Mutating an antibody Fv against a Psychrobacter DUF3168 protein

The surface covered by the binder lay mostly near the amino terminus of the target, a DUF3168 domain-containing protein from Psychrobacter. It comprised two helical segments, a short strand and the adjoining loops, together with an acidic patch from farther along the chain. The binder was an antibody Fv, made of a heavy (VH) and a light (VL) variable domain.

Target sequence, possibly one domain of the full protein: MKAGDRLYPLLGPLVDGRIYPMIATESADQTRPYIIWQIISSIPEVTDDGVTGHEWVRVQIDIYHDDYDECTDLAHKVIGSISDNIHPSEYENSQQSYETESKLFRQSLDVEFWQTTPFT

Starting Fv: VH: EVQLQQSGAELVRPGALVKLSCKASGFTVKNHAIHWVKQRPEQGLELIGWIDARRDDTIYDPKFQDKASITADTSSNTAYLQLSSLTSEDTAVYYCARRSIGAFKYWGQGTTLTVSS VL: DIKMTQSPSSMSASLGESVTITCKASRDIFKHLSWYQQKPWKSPKTLIYYADYLADGVPSRFSGSGSGQDYSLTISSLESDDTATYYCLQSVSSPGTFGSGTKLELK

Co-folded model of the target and the binder:
């Protein structure tokens, strides 16, 4: 399964389906809260027969909310949902920032897990 | 349980103004946007727009920008659709709806508006 | 804004047959597509969300598929209760856009 297909069923319920890849951000419904994700690095699995189509991806997950405590609570739910349902997975980092122009709190999470891209 | 209860049928004259209501229960309109949908007789569904009652922000389809005004009253947990300068083109069933996991899972029963000369 | 092209506009089929309804978006909607069933005088009912997830209480003879710009709804083993109009909706952008609808009648 691709990363987005793994994330949507787990995180969608938390944000009424407002979870989008970074490339969709301009088109996205930004009713708060919402989640943006992007793959920031990937390491392909390689065997004697070449690449397998499995990749260990590092995904940045950005949680946007206009309430500080609700943003933090949502971030904990996101981490919990991934760690409980994606095996193996790694939680690497958490950063909080404030987007002054949009007046949004942002919680950025780095997580790692396997994705599988179909072969041609 | 989540429910959306809409106001009753309206019969109005051209040029008039009408205000339709959608009362939410089982959730607060501060936490979920309320959407309005138009369906003319024997025709498809058109999204009018929606309100984010927490921020008092509205989004409209450009087709309805000068026709519709969407508001909410958080104390009564009710959203409203106001339609102005009514014509026969405004004769339709109007639904309110709420999203769940990216789809409109919850719908009001619809309000029939008839604009007759 | 995103245009949704739904086809066919109407169809007739027999009990037990399989039918497919399609929606094409004017740009990638990243699987933010849902399908609705509407019977006369009733509010729409959600069938499918995120292109291929079956909503609670919907029979498994309904299935969705697609990605990018191209999506479909398949109804296998048609039953008399499936007589309805079907709509797709894109929800990647705001406000969302419905397809024009497909009226399904049983012979």
């Amino acid at each position: 399964m691709k990363a987005g297909d793994r994330l949507y069923p787990l995180l969608g319920p938390l944000v009424d389906g407002r979870i989008y890849p970074m490339i969709a951000t301009e088109s996205a419904d930004q009713t708060r809260p919402y989640i943006i994700w992007q793959i920031i690095s990937s390491i392909p699995e390689v065997t004697d027969d070449g690449v397998t189509g499995h990749e260990w991806v590092r995904v940045q997950i950005d949680i946007y909310h206009d309430d500080y405590d609700e943003c933090t609570d949502l971030a904990h739910k996101v981490i919990g949902s991934i760690s409980d349902n994606i095996h193996p997975s790694e939680y690497e980092n958490s950063q909080q920032s404030y987007e002054t122009e949009s007046k949004l709190f942002r919680q950025s999470l780095d997580v790692e897990f396997w994705q599988t891209t179909p072969f041609t | 349980e989540v429910q959306l209860q809409q106001s009753g049928a309206e019969l109005v004259r051209p040029g008039a103004l009408v205000k339709l209501s959608c009362k939410a229960s089982g959730f607060t309109v501060k936490n979920h946007a309320i959407h309005w949908v138009k369906q003319r007789p024997e025709q498809g569904l058109e999204l009018i727009g929606w309100i984010d009652a927490r921020r008092d922000d509205t989004i409209y389809d450009p087709k309805f920008q000068d026709k519709a005004s969407i508001t909410a009253d958080t104390s009564s947990n009710t959203a409203y659709l106001q339609l102005s300068s009514l014509t026969s083109e405004d004769t339709a069933v109007y639904y309110c709806a709420r999203r769940s996991i990216g789809a409109f899972k919850y719908w009001g029963q619809g309000t029939t508006l008839t604009v007759s000369s | 804004d995103i245009k949704m092209t739904q086809s066919p506009s109407s169809m007739s089929a027999s009990l037990g047959e399989s039918v497919t309804i399609t929606c094409k978006a004017s740009r990638d909607i990243f699987k933010h597509l849902s399908w609705y069933q509407q019977k006369p005088w009733k509010s729409p009912k959600t069938l499918i969300y995120y292109a291929d997830y079956l909503a609670d209480g919907v029979p498994s003879r309904f299935s969705g598929s697609g990605s990018g710009q191209d999506y479909s709804l398949t109804i296998s083993s048609l039953e008399s209760d499936d007589t309805a109009t079907y709509y797709c909706l894109q929800s990647v952008s705001s406000p969302g856009t419905f397809g024009s609808g497909t009226k399904l009648e049983l012979k």

All structures and binding effects described here were computed, and none was measured. Residues are numbered sequentially along each chain, without an antibody numbering scheme. Binder residues always carry the prefix VH or VL, and residues without a prefix belong to the target.

In the starting model, VL aromatic residues lay against Tyr8, Pro9 and the stretch from Tyr20 to Ala24. The third hypervariable loop of VH (CDR-H3) met Tyr8, Pro13, Asp16 and Asp29, while CDR-H2 faced Thr31, Arg32, Asp66 and Glu70. Each candidate was built on, and compared with, the best design available at the time, called the reference.

1. The first candidate combined VH R54D, VH S100Q and VL S93N, and computed binding went down sharply. No reliable bound structure emerged. In the reference, VH Arg54 formed a salt bridge with Glu70, VH Ser100 grazed Asp16, and VL Ser93 rested on Ser27. An aspartate facing Glu70 would replace attraction with repulsion, a plausible cause, although the mutations were not separated. The starting design remained the reference.

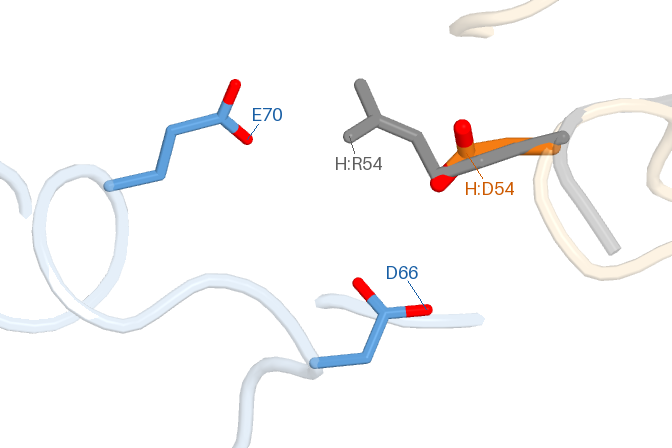
VH R54D, overlaid on the earlier pose near Asp66 and Glu70, with the old side chain in gray, the new one in orange and target residues in blue. These views use one predicted model apiece and draw its polar contacts as dashes; a bond that most other predictions lack is treated as absent in the text.

2. VH R55F was predicted to be strongly deleterious and was discarded. VH Arg55 in CDR-H2 had lain against Arg32, despite their like charges, and paired with Asp66. With phenylalanine the complex could not be modelled with confidence. A rigid, nonpolar ring was probably a poor substitute for a flexible, charged side chain on this polar surface.

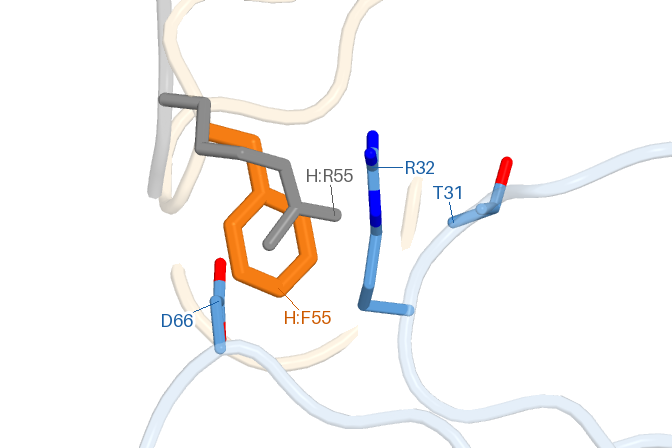
VH R55F, overlaid on the earlier pose beside Thr31, Arg32 and Asp66.

3. With VH R54Y, computed binding fell steeply, and the reference stood. The model gave no dependable placement of the Fv. Tyrosine is large and can donate a hydrogen bond, but it lacks the positive charge that VH Arg54 had offered to Glu70.

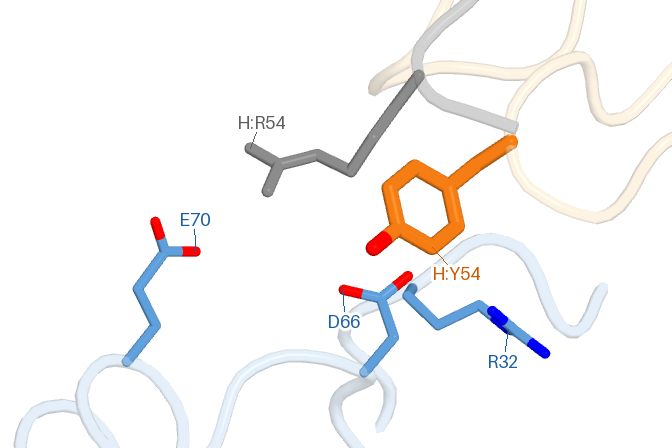
VH R54Y with Arg32, Asp66 and Glu70.

4. VH R54S was predicted to be highly deleterious and was also dropped. The binding mode was again uncertain. Serine adds neither bulk nor negative charge, so clashes and repulsion could hardly account for every result at this position. The simplest inference was that the long, cationic arginine was itself needed opposite Glu70.

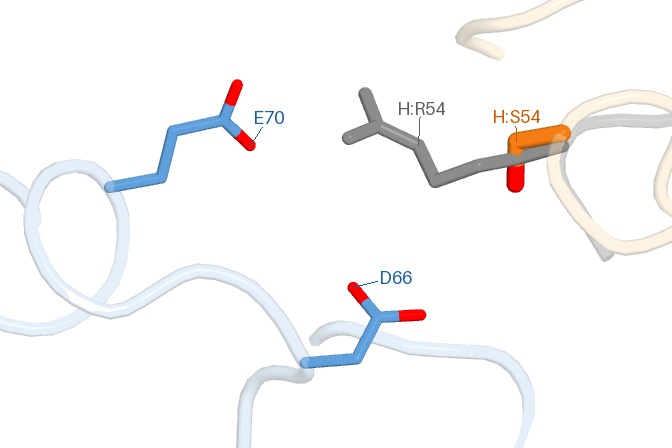
VH R54S, overlaid on the earlier pose near Asp66 and Glu70.

5. VH D52E raised computed binding, and the candidate became the reference. The mutation kept the charge of this CDR-H2 residue and lengthened it by one methylene group. The aspartate had only brushed Thr31, and the glutamate brushed Arg32 as well. Elsewhere, VH Ile101 took up packing against Tyr8 as VL His32 gave it up. These small shifts did not clearly explain the gain.

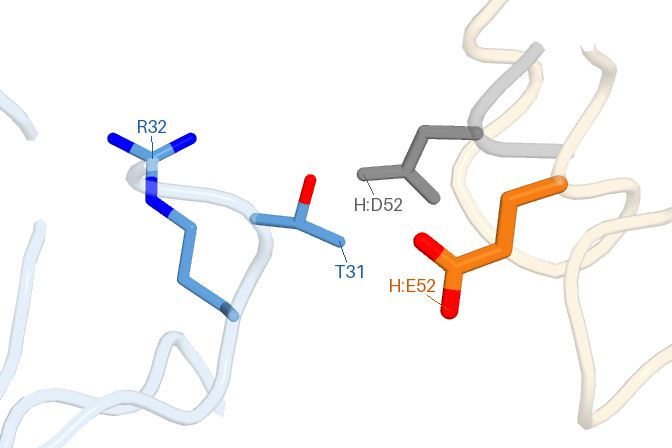
VH D52E beside Thr31 and Arg32.

6. VH A33P lowered computed binding and was not retained. The alanine in CDR-H1 had made no consistent contact, and the proline came only marginally within reach of Thr31, while VH Ile101 lost its packing on Tyr8. Proline restricts the backbone and may have shifted the neighboring loops, but the contacts left the cause uncertain.

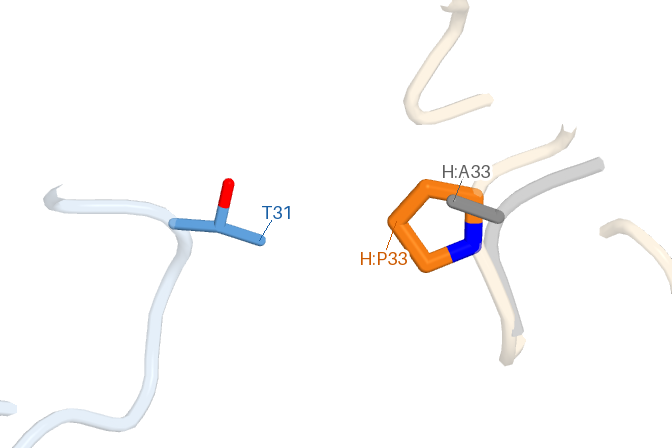
VH A33P near Thr31.

7. VL V92F was predicted to be beneficial and was carried forward. In the reference, this CDR-L3 valine had contributed a main-chain hydrogen bond with Asp29. Phenylalanine kept that bond and also packed against Tyr20, Ala24, Ser27 and Ala28. The ring probably covered a surface of aromatic and small side chains that valine was too short to fill. In addition, VL His32 returned to Tyr8, and VH Arg99 bonded to the Asp16 backbone, though it also came near the like charge of Arg18.

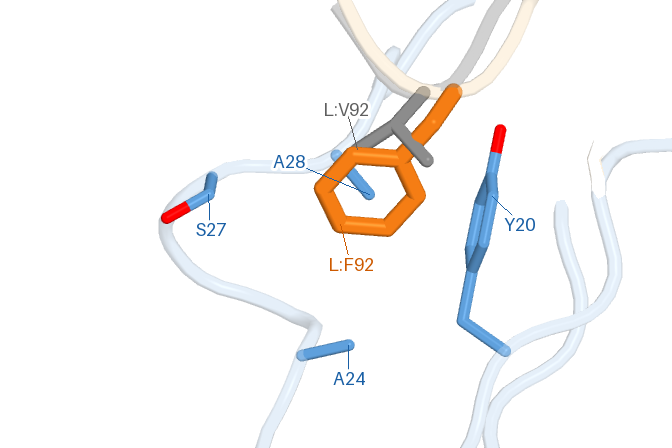
VL V92F with Tyr20, Ala24, Ser27 and Ala28.

8. The combination of VH S100K, VL S93D and VL S94K was predicted to be neutral, so the reference was kept. VH Lys100, like the serine before it, hardly reached Asp16. VL Asp93 hydrogen-bonded to Ser27, whose backbone VL Ser93 had engaged. VL Ser94 had rested on Asp29, whereas VL Lys94 bonded to the main chain of Glu26, Ser27 and Ala28 and packed on Ala28. VH Trp50 gained contact with Asp29, and VH Glu52 with Thr31 and the Arg32 backbone. However, VH Arg55 lost its bonds to Asp66 and the Arg32 backbone, so gains and losses may have cancelled.

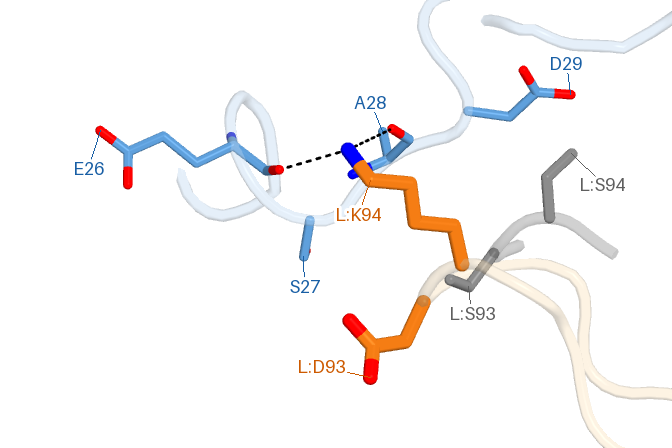
VL S94K and VL S93D with Glu26, Ser27, Ala28 and Asp29.

9. When VH E52N, VH R55E and VL F92W were introduced together, computed binding dropped sharply, and none was kept. No trustworthy complex was obtained. A glutamate replacing VH Arg55 could repel its former partner Asp66, and tryptophan might be too large for the site of VL Phe92. The asparagine also removed a charge near Arg32. Any of these could have contributed.

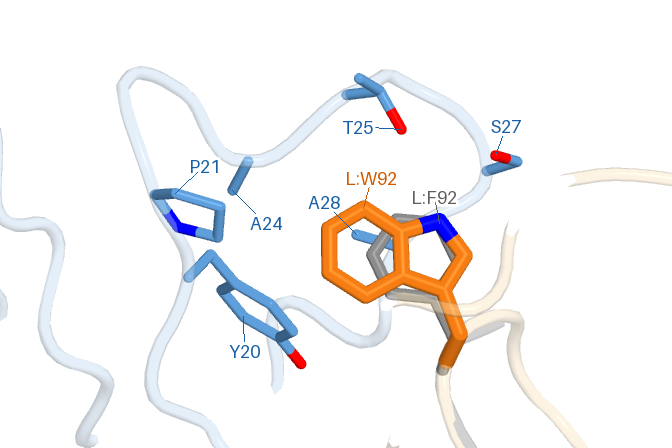
VL F92W among Tyr20, Pro21, Ala24, Thr25, Ser27 and Ala28.

10. VL S91T left computed binding essentially unchanged and was not adopted. The serine had no regular target contact, and threonine only skimmed Asp29. VH Ile101 lost its packing on Tyr8 without evident cost, suggesting that the same loss was not enough to explain the result for candidate 6.

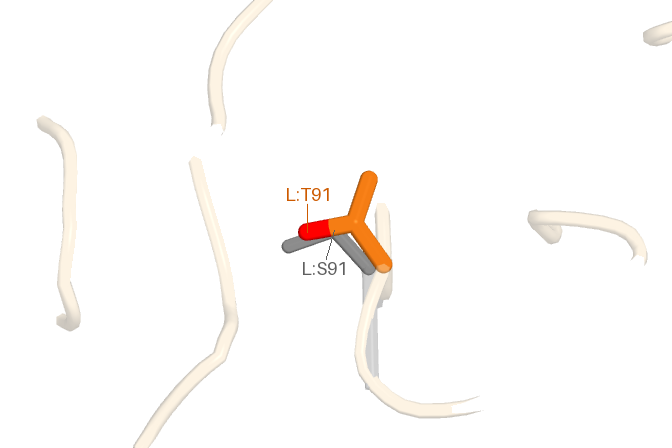
VL S91T, with no target residue close enough to be drawn.

11. VH G102L was predicted to be severely deleterious and was rejected. The CDR-H3 glycine had formed a backbone-to-backbone hydrogen bond with Asp16, and with leucine no convincing bound arrangement was found. Glycine permits close approach and unusual backbone angles, so a branched side chain probably obstructed this approach or distorted the loop.

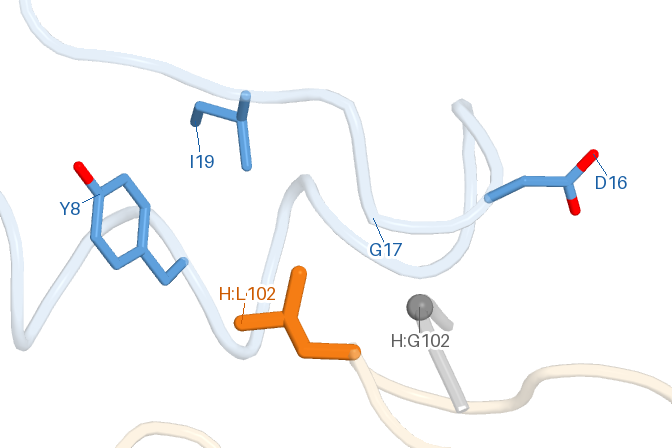
VH G102L with Tyr8, Asp16, Gly17 and Ile19.

12. With VH A33P, VL S93D and VL S94K together, computed binding went up, and all three entered the reference. VL Asp93 again bonded to Ser27, and VL Lys94 exchanged the serine's contact with Asp29 for bonds to the backbone from Glu26 to Ala28. Lysine suits such a site, since exposed carbonyl oxygens at the end of a helix attract a positive donor. VH Pro33 now packed on Thr31, which alanine had not done. VH Glu52 also settled on Thr31, VH Trp50 met Asp29, and VH His32 bonded to Asp16. VH Arg55 lost its Asp66 salt bridge, so that pairing appeared dispensable. The proline had been unfavorable alone in an earlier reference, and the VL pair neutral alongside VH S100K. The benefit therefore seemed to depend on context and could not be assigned to one mutation.

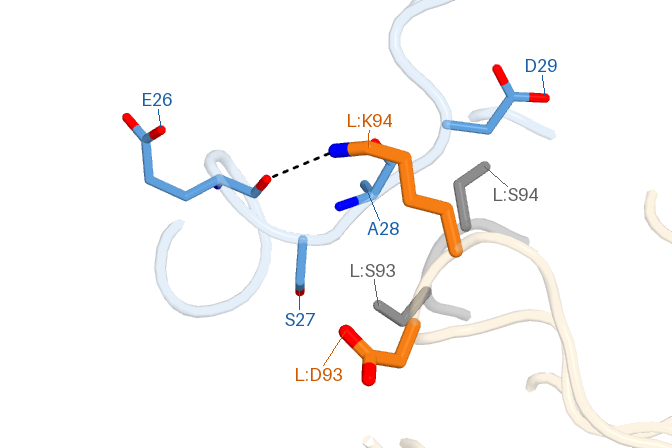
VL S94K and VL S93D with Glu26, Ser27, Ala28 and Asp29, the old binder overlaid on the new pose.

13. VH E52L, VH R55S and VL K94P together sent computed binding far down, and the reference was unchanged. VH Leu52 lost the glutamate's packing on Thr31 and its bond to the Arg32 backbone, and VH Ser55 no longer lay against Arg32. VL Pro94 rested on Asp29 but, having neither an amide hydrogen nor an amino group, could not reproduce the lysine's hydrogen bonds. More distant bonds to Asp5, Gly17 and Tyr20 also disappeared. The damage was too widespread to trace to a single mutation.

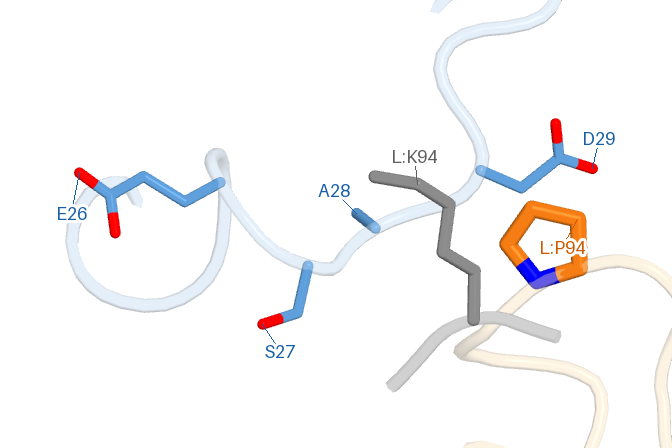
VL K94P with Glu26, Ser27, Ala28 and Asp29.

14. VH R99D was predicted to be strongly deleterious and was set aside. VH Arg99 in CDR-H3 had hydrogen-bonded to Tyr20 and the backbone of Asp16 and Gly17, and had formed a salt bridge with Asp29. Aspartate kept only a glancing contact with Asp16, and VL contacts with Pro21 and Glu26 were lost too. A short, negative side chain near Asp16 and Asp29 was probably repelled.

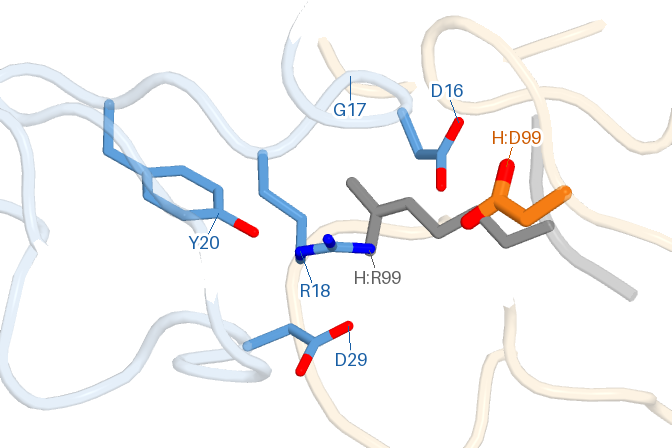
VH R99D with Asp16, Gly17, Arg18, Tyr20 and Asp29.

15. For VH R99K with VL Y53W and VL S91L, computed binding went down, and the reference stayed in place. VH Lys99 preserved the salt bridge with Asp29 but not the arginine's other hydrogen bonds. VL Trp53 packed on Pro9 as tyrosine had, and VL Leu91, like serine, scarcely met Tyr20. VH Ile101 lost its backbone hydrogen bond to Tyr8. This candidate alone could not show which mutation was responsible.

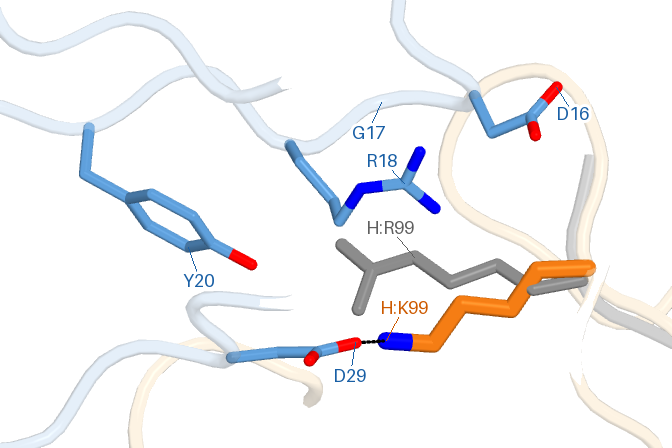
VH R99K with Asp16, Gly17, Arg18, Tyr20 and Asp29.

16. VH R99K alone was predicted to be neutral and did not displace the reference. The lysine made only light contact with Asp16 and Asp29, so the arginine's hydrogen bonds were apparently not essential. Set beside the aspartate result, this suggested that charge mattered more than exact geometry. It also implicated one or both VL mutations in the decline of candidate 15, alone or in concert with the lysine.

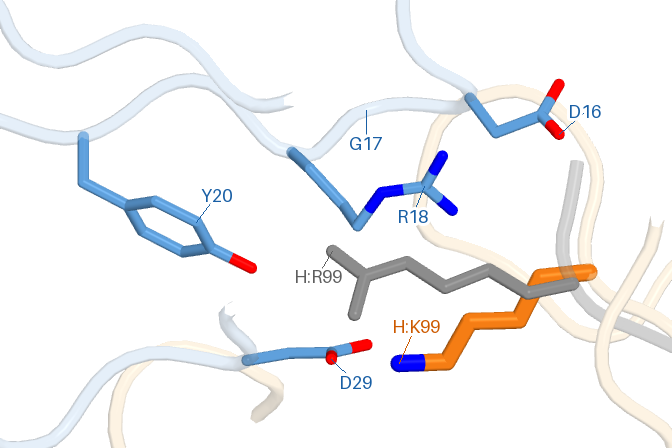
VH R99K as a single mutation, with Asp16, Gly17, Arg18, Tyr20 and Asp29.

17. VH S100I made no appreciable difference to computed binding and was not taken up. Both serine and isoleucine lay at the fringe of Asp16. A side chain so little engaged with the target could probably change size and polarity without much consequence.

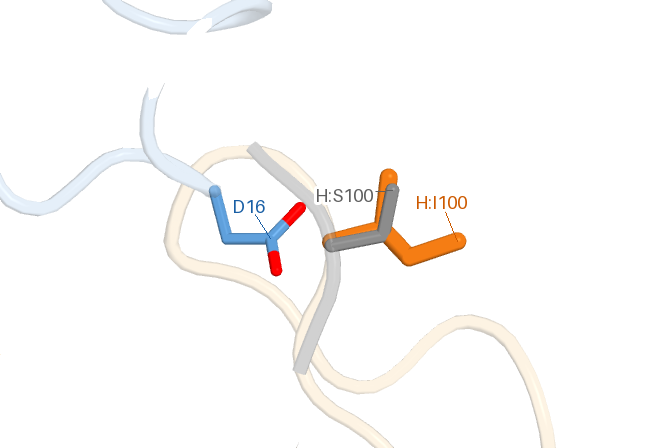
VH S100I near Asp16.

The best design was candidate 12, which carried VH A33P and D52E with VL V92F, S93D and S94K. Its predicted binding was far better than that of the starting Fv, and its interface was modelled with confidence.

Final Fv: VH: EVQLQQSGAELVRPGALVKLSCKASGFTVKNHPIHWVKQRPEQGLELIGWIEARRDDTIYDPKFQDKASITADTSSNTAYLQLSSLTSEDTAVYYCARRSIGAFKYWGQGTTLTVSS VL: DIKMTQSPSSMSASLGESVTITCKASRDIFKHLSWYQQKPWKSPKTLIYYADYLADGVPSRFSGSGSGQDYSLTISSLESDDTATYYCLQSFDKPGTFGSGTKLELK

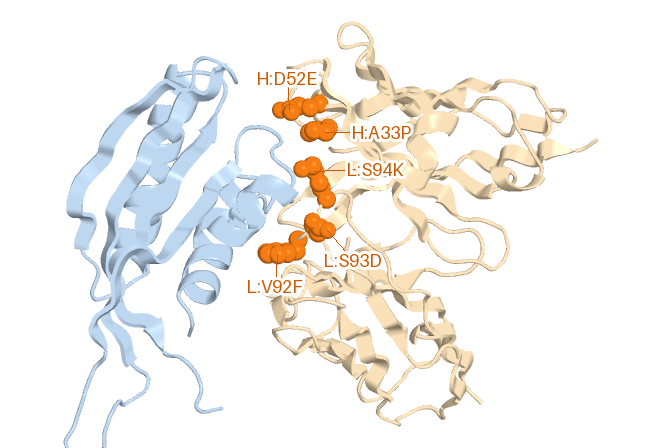
The final complex, with the target in pale blue, the binder in pale orange and the side chains that differ from the start as orange spheres.

Overall, the predictions favored a binder that met the target's acidic sites with positive charge: arginine at VH 54 opposite Asp66 and Glu70, and arginine or lysine at VH 99 near Asp16 and Asp29. They also favored arginine at VH 55 against Arg32, glutamate over aspartate at VH 52, and glycine at VH 102 beside Asp16. On the VL side they preferred phenylalanine at position 92, which finally lay on Pro21 and Ala24. VL Phe30, His32, Tyr50 and Tyr53 covered the neighboring surface, though none was tested alone. VL Asp93 and Lys94, bonding along Glu26 to Ala28, were favored as a set with VH Pro33 on Thr31. VH 100 and VL 91 offered little to gain. The changes to avoid, by these predictions, were replacing either CDR-H2 arginine, placing an acid at VH 99 and adding bulk at VH 102.